# A minibinder against a Streptomyces GNAT family N-acetyltransferase

## The starting design

The starting design was a 67-residue minibinder that lay against its target, a GNAT family N-acetyltransferase from Streptomyces, through its third and fourth helices and the loops beside them. Every structure and binding outcome described here came from prediction, and none was measured.

Target sequence: MTTLRALTPADASGIRRIYSGAAVTYLMRPEMTASEAEAYVARVIEWSRAAPVAQYVLGVDVAGDLVGVVKLGRRPAGHGRVSYVLREDVWGRGYATAAVERLAAYAFTAAALESLGAKHHPDNPASGRVLTKAGFTCLGADGGFVHYWLDRDGRRESSGQHREGPGVSPGRTRCPRGRSSR

Starting binder sequence: GYITIEEFLKKFFAEKGLTYNGEDDLSKVDADDVYYAAETVPGMKLSDENQLKLYELLEKANPGESF

Backbone model:
């Protein structure tokens, strides 16, 4: 039901609707105008033509309705950063989790990445639940955000081989049990 | 070779018809465009260390761009 797809110019109005309402409050940006949405879609299409693609923006499609986007940005050392935004009226339906799961599969196969990172603001714990359900491991709070990690091979975090990240302190960690610890 | 973060941002802003005057200006651009340019635009290559530092600056300037 939930699928990821490339954007086309016909998607500009759907993109505008995604970047409107309460969703933009969480993004701390103004609502998109029609011309901003058209320009954004044109940029995404141009980015998709790079060789290799460095910044992915894919539409989240549910039965022909463009309900959101997922984003994947390449980082050094085979790492990718992931994010998403859904149109406000579809929140709470499991679409974010399904979209992030599909994006992770794409990242590890088509994009040939080795690991993924994500973060959410501590005041948005719903994003932490999405990331946890999609298989990410919470690393803890740092720099005002809660950070998450997913390895391609299920070596998610510094497991038995490589767990200890120097920038993560357990006493300063806020993971999906509630609020920020610091 | 590689350029500095400041050289990168000055070039990036100039391509947009803007002037880069400091970190306060980072909220004036779409972070996704910056990520794209840092990975793909010839003559605008950052070292791995500086690329990660740039991304930290962008995330600080655009806190709502996280999940």
């Amino acid at each position: 039901m939930t699928t990821l797809r490339a954007l086309t110019p016909a998607d500009a109005s759907g993109i505008r609707r995604i970047y409107s309402g309460a969703a933009v409050t969480y993004l701390m940006r103004p609502e998109m105008t029609a011309s901003e949405a058209e320009a954004y879609v044109a940029r995404v299409i141009e980015w998709s033509r790079a060789a290799p693609v460095a910044q992915y923006v894919l539409g989240v499609d549910v039965a022909g309705d463009l309900v959101g986007v997922v984003k994947l940005g390449r980082r050094p050392a085979g790492h990718g950063r992931v994010s998403y935004v859904l149109r406000e009226d579809v929140w709470g339906r499991g679409y974010a989790t399904a979209a992030v799961e599909r994006l992770a599969a794409y990242a590890f196969t088509a994009a040939a990445l080795e690991s993924l990172g994500a973060k959410h603001h501590p005041d948005n714990p719903a994003s932490g639940r999405v990331l946890t359900k999609a298989g990410f491991t919470c690393l803890g709070a740092d720099g005002g955000f809660v950070h998450y990690w997913l390895d391609r091979d299920g070596r998610r975090e510094s497991s038995g081989q490589h767990r200890e990240g120097p920038g993560v302190s357990p006493g300063r960690t806020r993971c999906p049990r509630g609020r920020s610890s610091r | 070779g590689y350029i500095t973060i400041e050289e990168f941002l000055k070039k990036f802003f100039a391509e947009k018809g803007l002037t880069y005057n400091g970190e306060d200006d980072l909220s004036k651009v779409d972070a996704d465009d910056v990520y794209y340019a840092a990975e793909t635009v010839p003559g605008m290559k950052l070292s791995d260390e500086n690329q990660l530092k740039l991304y930290e600056l962008l995330e600080k300037a655009n806190p709502g761009e996280s999940f």

At one end of the interface, the binder's D30 and D33 formed salt bridges with the target's R43. The binder's D32 paired with the target's K71 and hydrogen-bonded to its Y40 and Q55, while D32, D33 and Y36 all rested against target W47. Further along, the binder's Y35, E39, D48, Q51, L52 and Y55 covered target A54 and the strand from R74 to P76. Binder E59 paired with target R81 and K119, and the C-terminal loop reached target M28, K119 and F145.

Each variant carried one or more swaps in the binder and was compared with the working design, the best one found up to that point.

## The surface around target R43 and W47

The D33Y variant, modelled with the target, appeared to be a weaker binder than the starting design. D33 had lain against target R43 and W47 and paired with the arginine, whereas the tyrosine variant could not be placed reliably. A bulky, neutral ring was probably a poor substitute for a small acid beside that positive charge.

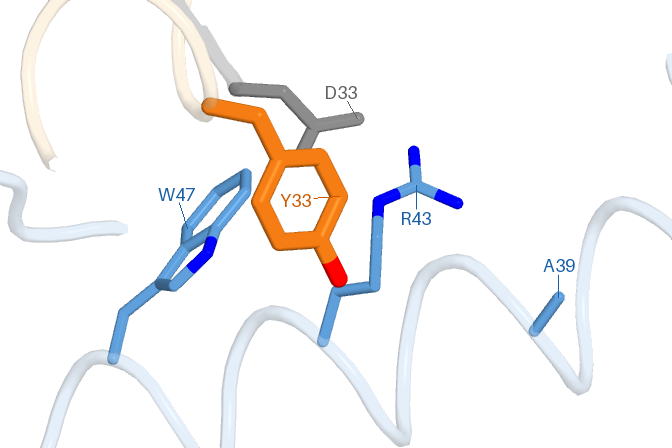
D33Y overlaid on the earlier pose near target A39, R43 and W47, with the old side chain in gray, the new one in orange and target residues in blue. In every panel, a dashed line is a polar contact in that particular model; the description keeps to bonds found in a majority of the models.

A variant carrying D33V, Y35F and E65Q was predicted to underperform the working design. Valine removed the charge facing target R43, phenylalanine removed the hydroxyl from a ring lying against target R75, and glutamine neutralised a residue that only grazed target L27, K71 and S83. No dependable pose emerged. The result was consistent with a need for D33, although the swaps could not be separated.

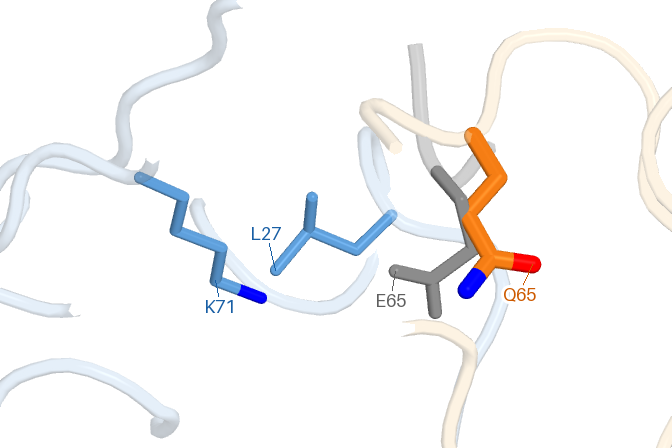
E65Q overlaid on the earlier pose beside target L27 and K71.

Introduced together, D30W, D32S and D33Q were a predicted setback for binding. These aspartates had supplied the salt bridges to target R43 and K71, and D32 also the hydrogen bonds to target Y40 and Q55. Without them the binder's position was uncertain, which suggested that the acidic cluster as a whole helped to locate it.

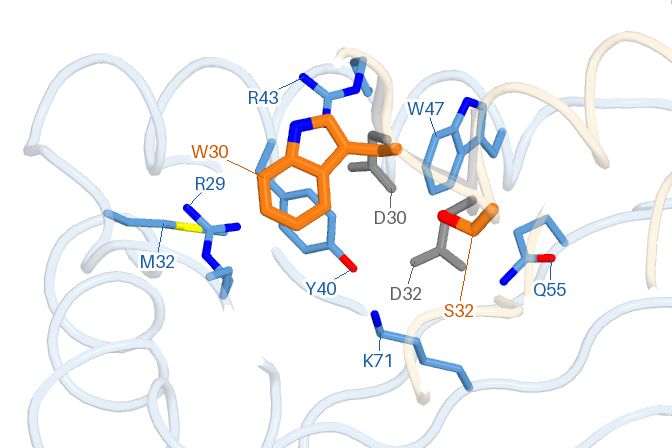
D30W and D32S overlaid on the earlier pose among target residues including Y40, R43, W47, Q55 and K71.

## The edge from target A54 to P76

The variant with E39N, L52W and F67D performed about on par with the working design in the prediction. N39 kept the glutamate's contact with target A54 but no longer reached R74. W52 spread from target P76 onto R75 and H79, and D67 settled against target S83, which the phenylalanine had only brushed. Gains and losses may have cancelled, or each may have mattered little.

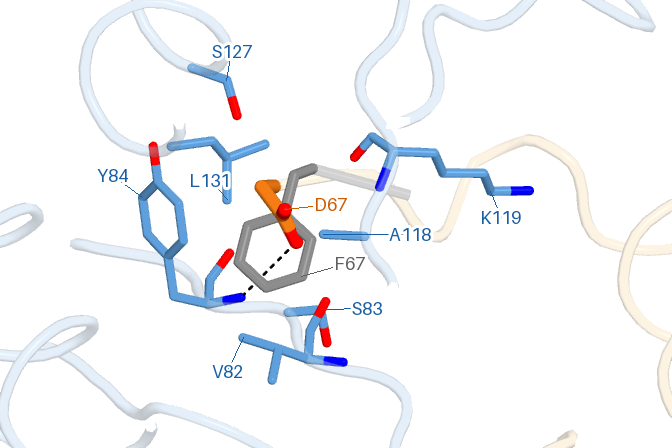
F67D near target V82, S83, Y84 and K119.

Following E39Y, Q51L and L52E, the complex showed improved predicted binding, and this variant became the working design. Y39 stayed against target A54 and hydrogen-bonded to the backbone of R74. E52 kept the leucine's contact with target P76 and added a salt bridge to R75, while L51 lost steady contact with the target. The binder's unchanged Y35 moved off target R75 to lie against Q55 and hydrogen-bond to the backbone of A54 and R74. Better pairing with this exposed backbone and its neighbouring arginine was a plausible explanation, but no swap could be credited alone.

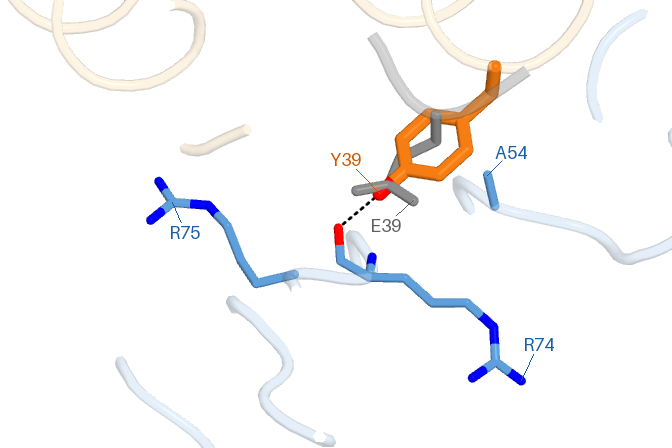
E39Y beside target A54, R74 and R75.

The variant combining Y35M, Y36F and E65L was modelled as a weaker binder. Methionine could not reproduce the hydrogen bonds from Y35 to the target backbone, phenylalanine stripped the hydroxyl from the ring against target W47, and leucine replaced a glutamate whose backbone had bonded to target K119. All three swaps removed polar groups, but with no reliable pose the responsible one could not be identified.

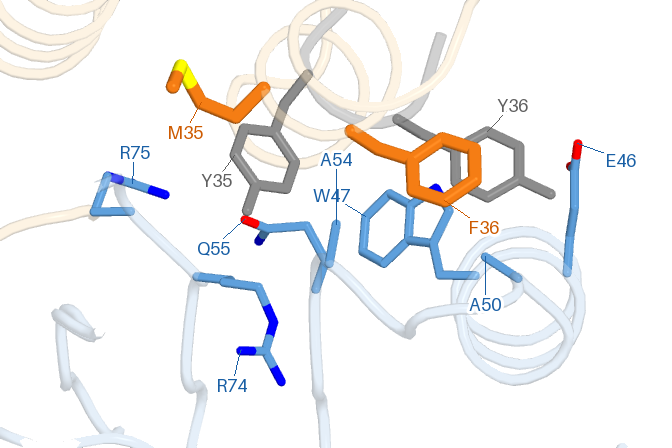
Y36F and Y35M near target W47, A54, Q55, R74 and R75.

## The binder's C-terminal loop

Carrying G64E, the binder fell short of the working design in predicted binding. The glycine had sat lightly near target L27, M28, K119 and F145, and the glutamate rested against L27. The binder's S66 gained contact with target F145, and its F67 with target V82 and S83. However, Y35 lost its bonds to the target backbone and E52 its salt bridge to target R75. Glycine may have permitted a loop shape that suited the rest of the interface.

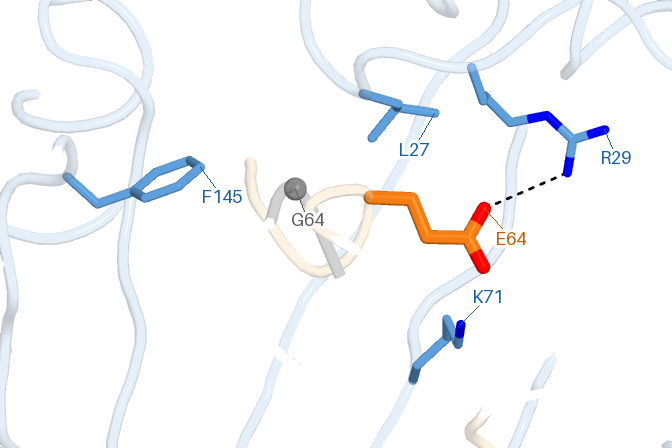
G64E near target L27, R29, K71 and F145.

The combination of E52F, S66E and F67Q was also a computed setback. F52 gave up the salt bridge to target R75 and scarcely reached P76. E66 paired with target R81 and lay against K119, where serine had made only slight contact, while Q67 met target L27 in place of the former backbone bond to R75. The binder's Y35 and Y39 both shifted onto target R75, and Y35 lost its hold on target A54, Q55 and R74. The new salt bridge apparently did not compensate for this rearrangement.

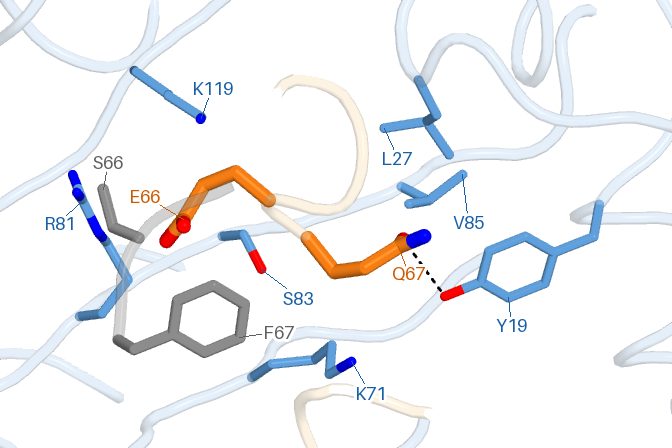
F67Q and S66E near target L27, K71, R81 and K119, with the earlier binder overlaid on the new pose.

## Around target R74 and R75

The Y35L variant was predicted to perform much like the working design, and it was not carried forward. Leucine lost the hydrogen bonds to the backbone of target A54 and R74 and only skimmed target Q55, to which binder D32 also lost its bond. Meanwhile, the binder's Y55 gained a bond to the backbone of target R74, perhaps in compensation. The hydrogen bonds of Y35 therefore seemed dispensable, and their loss alone was unlikely to explain the earlier setbacks.

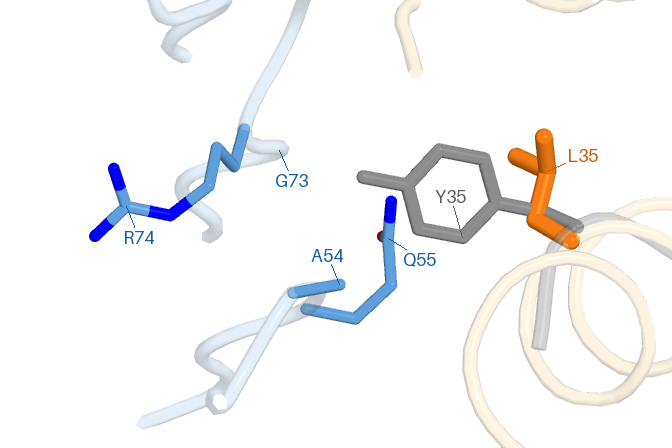
Y35L beside target A54, Q55, G73 and R74.

After E59Y, the modelled complex showed impaired binding. In the working design, E59 had paired with target R75. Tyrosine instead hydrogen-bonded to target R81 and lay against R81 and K119, while the links from binder E52 to target R75 and from binder D32 to target Q55 disappeared. Among so many basic side chains, a negative charge was probably worth more than added surface contact.

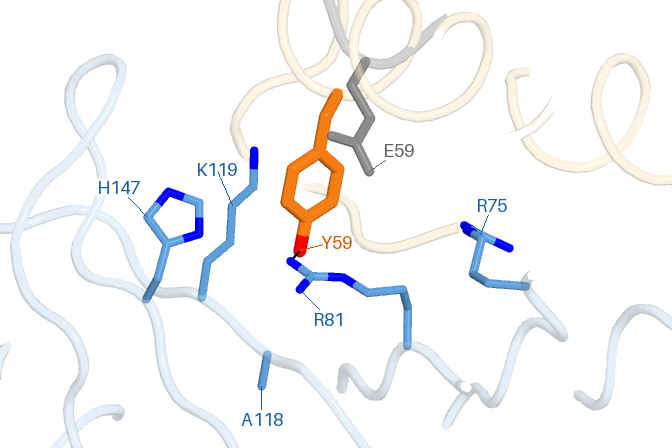
E59Y among target R75, R81, K119 and H147.

With E52W, the binder appeared no different in predicted binding, so the glutamate was kept. Tryptophan exchanged the salt bridge to target R75 for broad contact with R75, P76 and H79. Binder E59 also lost its pairing with target R75, and Y35 its bond to the backbone of target A54. A large ring covering the arginine and proline seemed to serve about as well as charge pairing at this position.

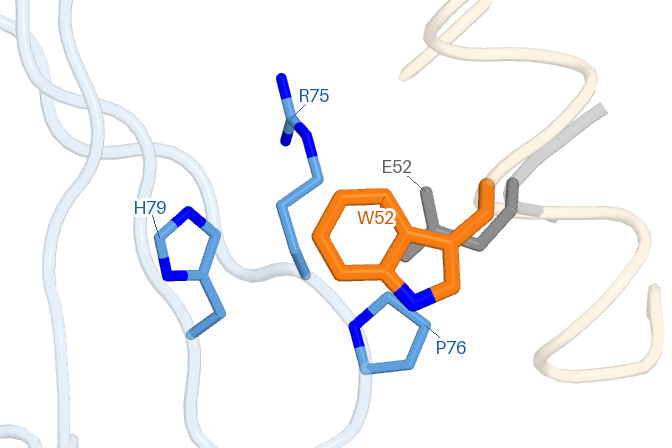
E52W against target R75, P76 and H79.

## Target Q55 and the basic cluster at K71, R75 and K119

The binder carrying Y36N was predicted to outperform the working design, and it took that design's place. Asparagine preserved the tyrosine's contact with target W47 and added a hydrogen bond to target Q55, while binder P63 regained contact with target F145. An amide can both donate and accept hydrogen bonds, and its short side chain probably fitted the neighbouring glutamine better than the long ring had.

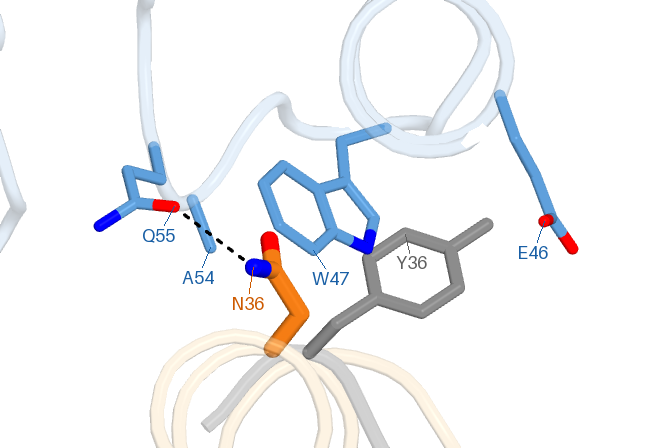
Y36N beside target E46, W47, A54 and Q55.

Together, Y55S, E59S and E65V were a large setback for predicted binding. Y55 had covered target R75, E59 had paired with target R75 and K119, and E65 had paired with target K71 while bonding through its backbone to K119. The variant had no trustworthy pose. Removing a ring and two acids at once probably left this basic surface with too few partners, although their separate shares were unknown.

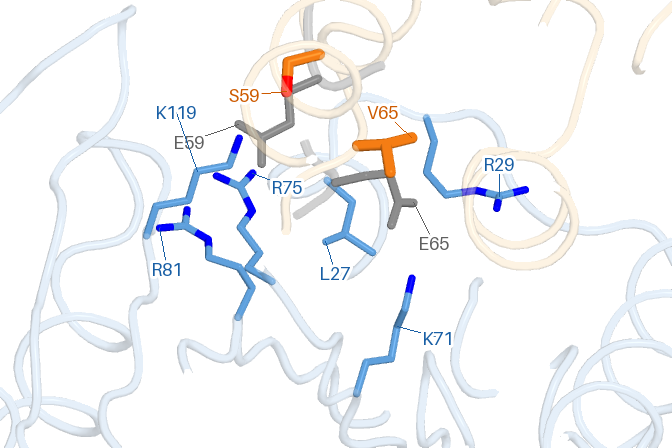
E65V and E59S overlaid on the earlier pose near target K71, R75, R81 and K119.

The E65F variant performed worse than the working design in the prediction. Phenylalanine lost both the salt bridge to target K71 and the backbone bond to K119, making only glancing contact with target R75 and K119. Binder P63 also left target F145, and binder S66 lost a hydrogen bond to target R81. This single swap suggested that the acid helped to secure the loop, in keeping with the poorer predictions for the combinations that had removed it.

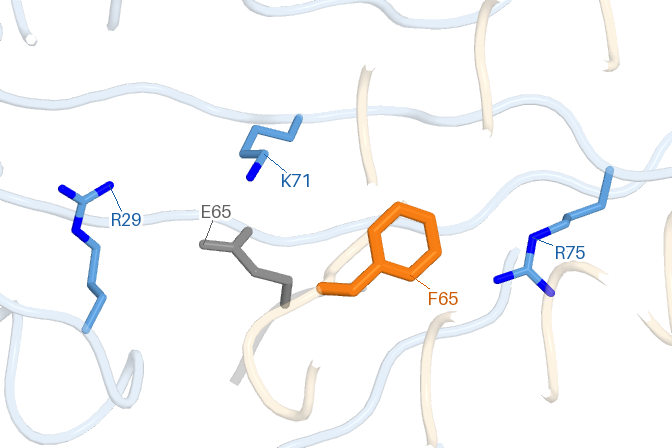
E65F near target R29, K71 and R75.

Following Y55F, the complex showed improved predicted binding, and the swap was carried forward. Phenylalanine lay against target R75 just as tyrosine had, and the only change noted elsewhere was the loss of the bond from binder S66 to target R81. The hydroxyl was apparently unnecessary, but the contacts did not explain the gain.

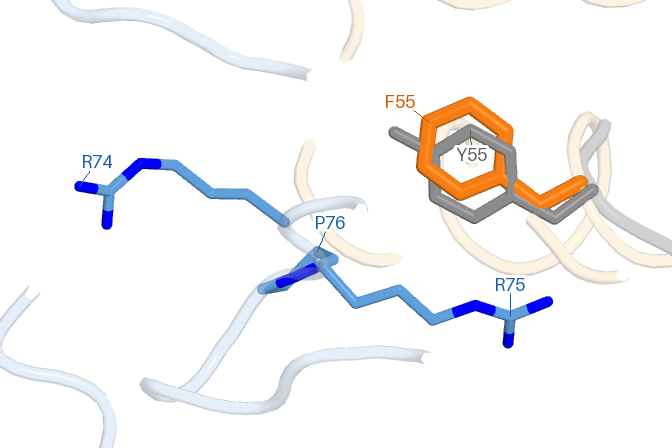
Y55F beside target R74, R75 and P76.

## What the target wants from a binder

The best design overall combined Y36N, E39Y, Q51L, L52E and Y55F. It was predicted to bind far better than the starting design, and its interface was modelled with confidence.

Final binder sequence: GYITIEEFLKKFFAEKGLTYNGEDDLSKVDADDVYNAAYTVPGMKLSDENLEKLFELLEKANPGESF

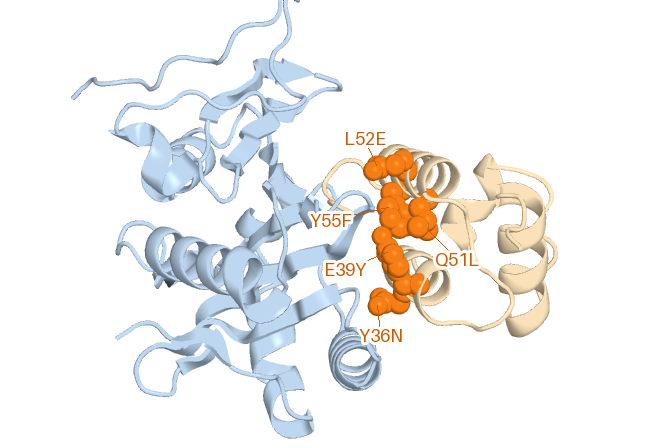
The whole final complex, with the target in pale blue, the binder in pale orange and the side chains that differ from the start as orange spheres.

The predictions favoured acidic side chains facing the target's basic residues. In the final model, the binder's D30 and D33 met target R43, its D32 and E65 met target K71, and its E59 lay among target R75, R81 and K119. Single swaps supported this at positions 33, 59 and 65, whereas D30 and D32 were changed only in combination.

Elsewhere, the predictions favoured a small amide at binder position 36, against target W47 and Q55, and a phenylalanine at position 55, over target R75. Y39 lay along target A54 and R74, and L51 against target P76, although neither was tested alone. Position 35 accepted tyrosine or leucine, and position 52 glutamate or tryptophan.

The changes to avoid, by these predictions, were replacing the acids at 33, 59 or 65 with aromatic rings, removing several acids together, and placing glutamate at G64 in the loop that meets target M28, K119 and F145.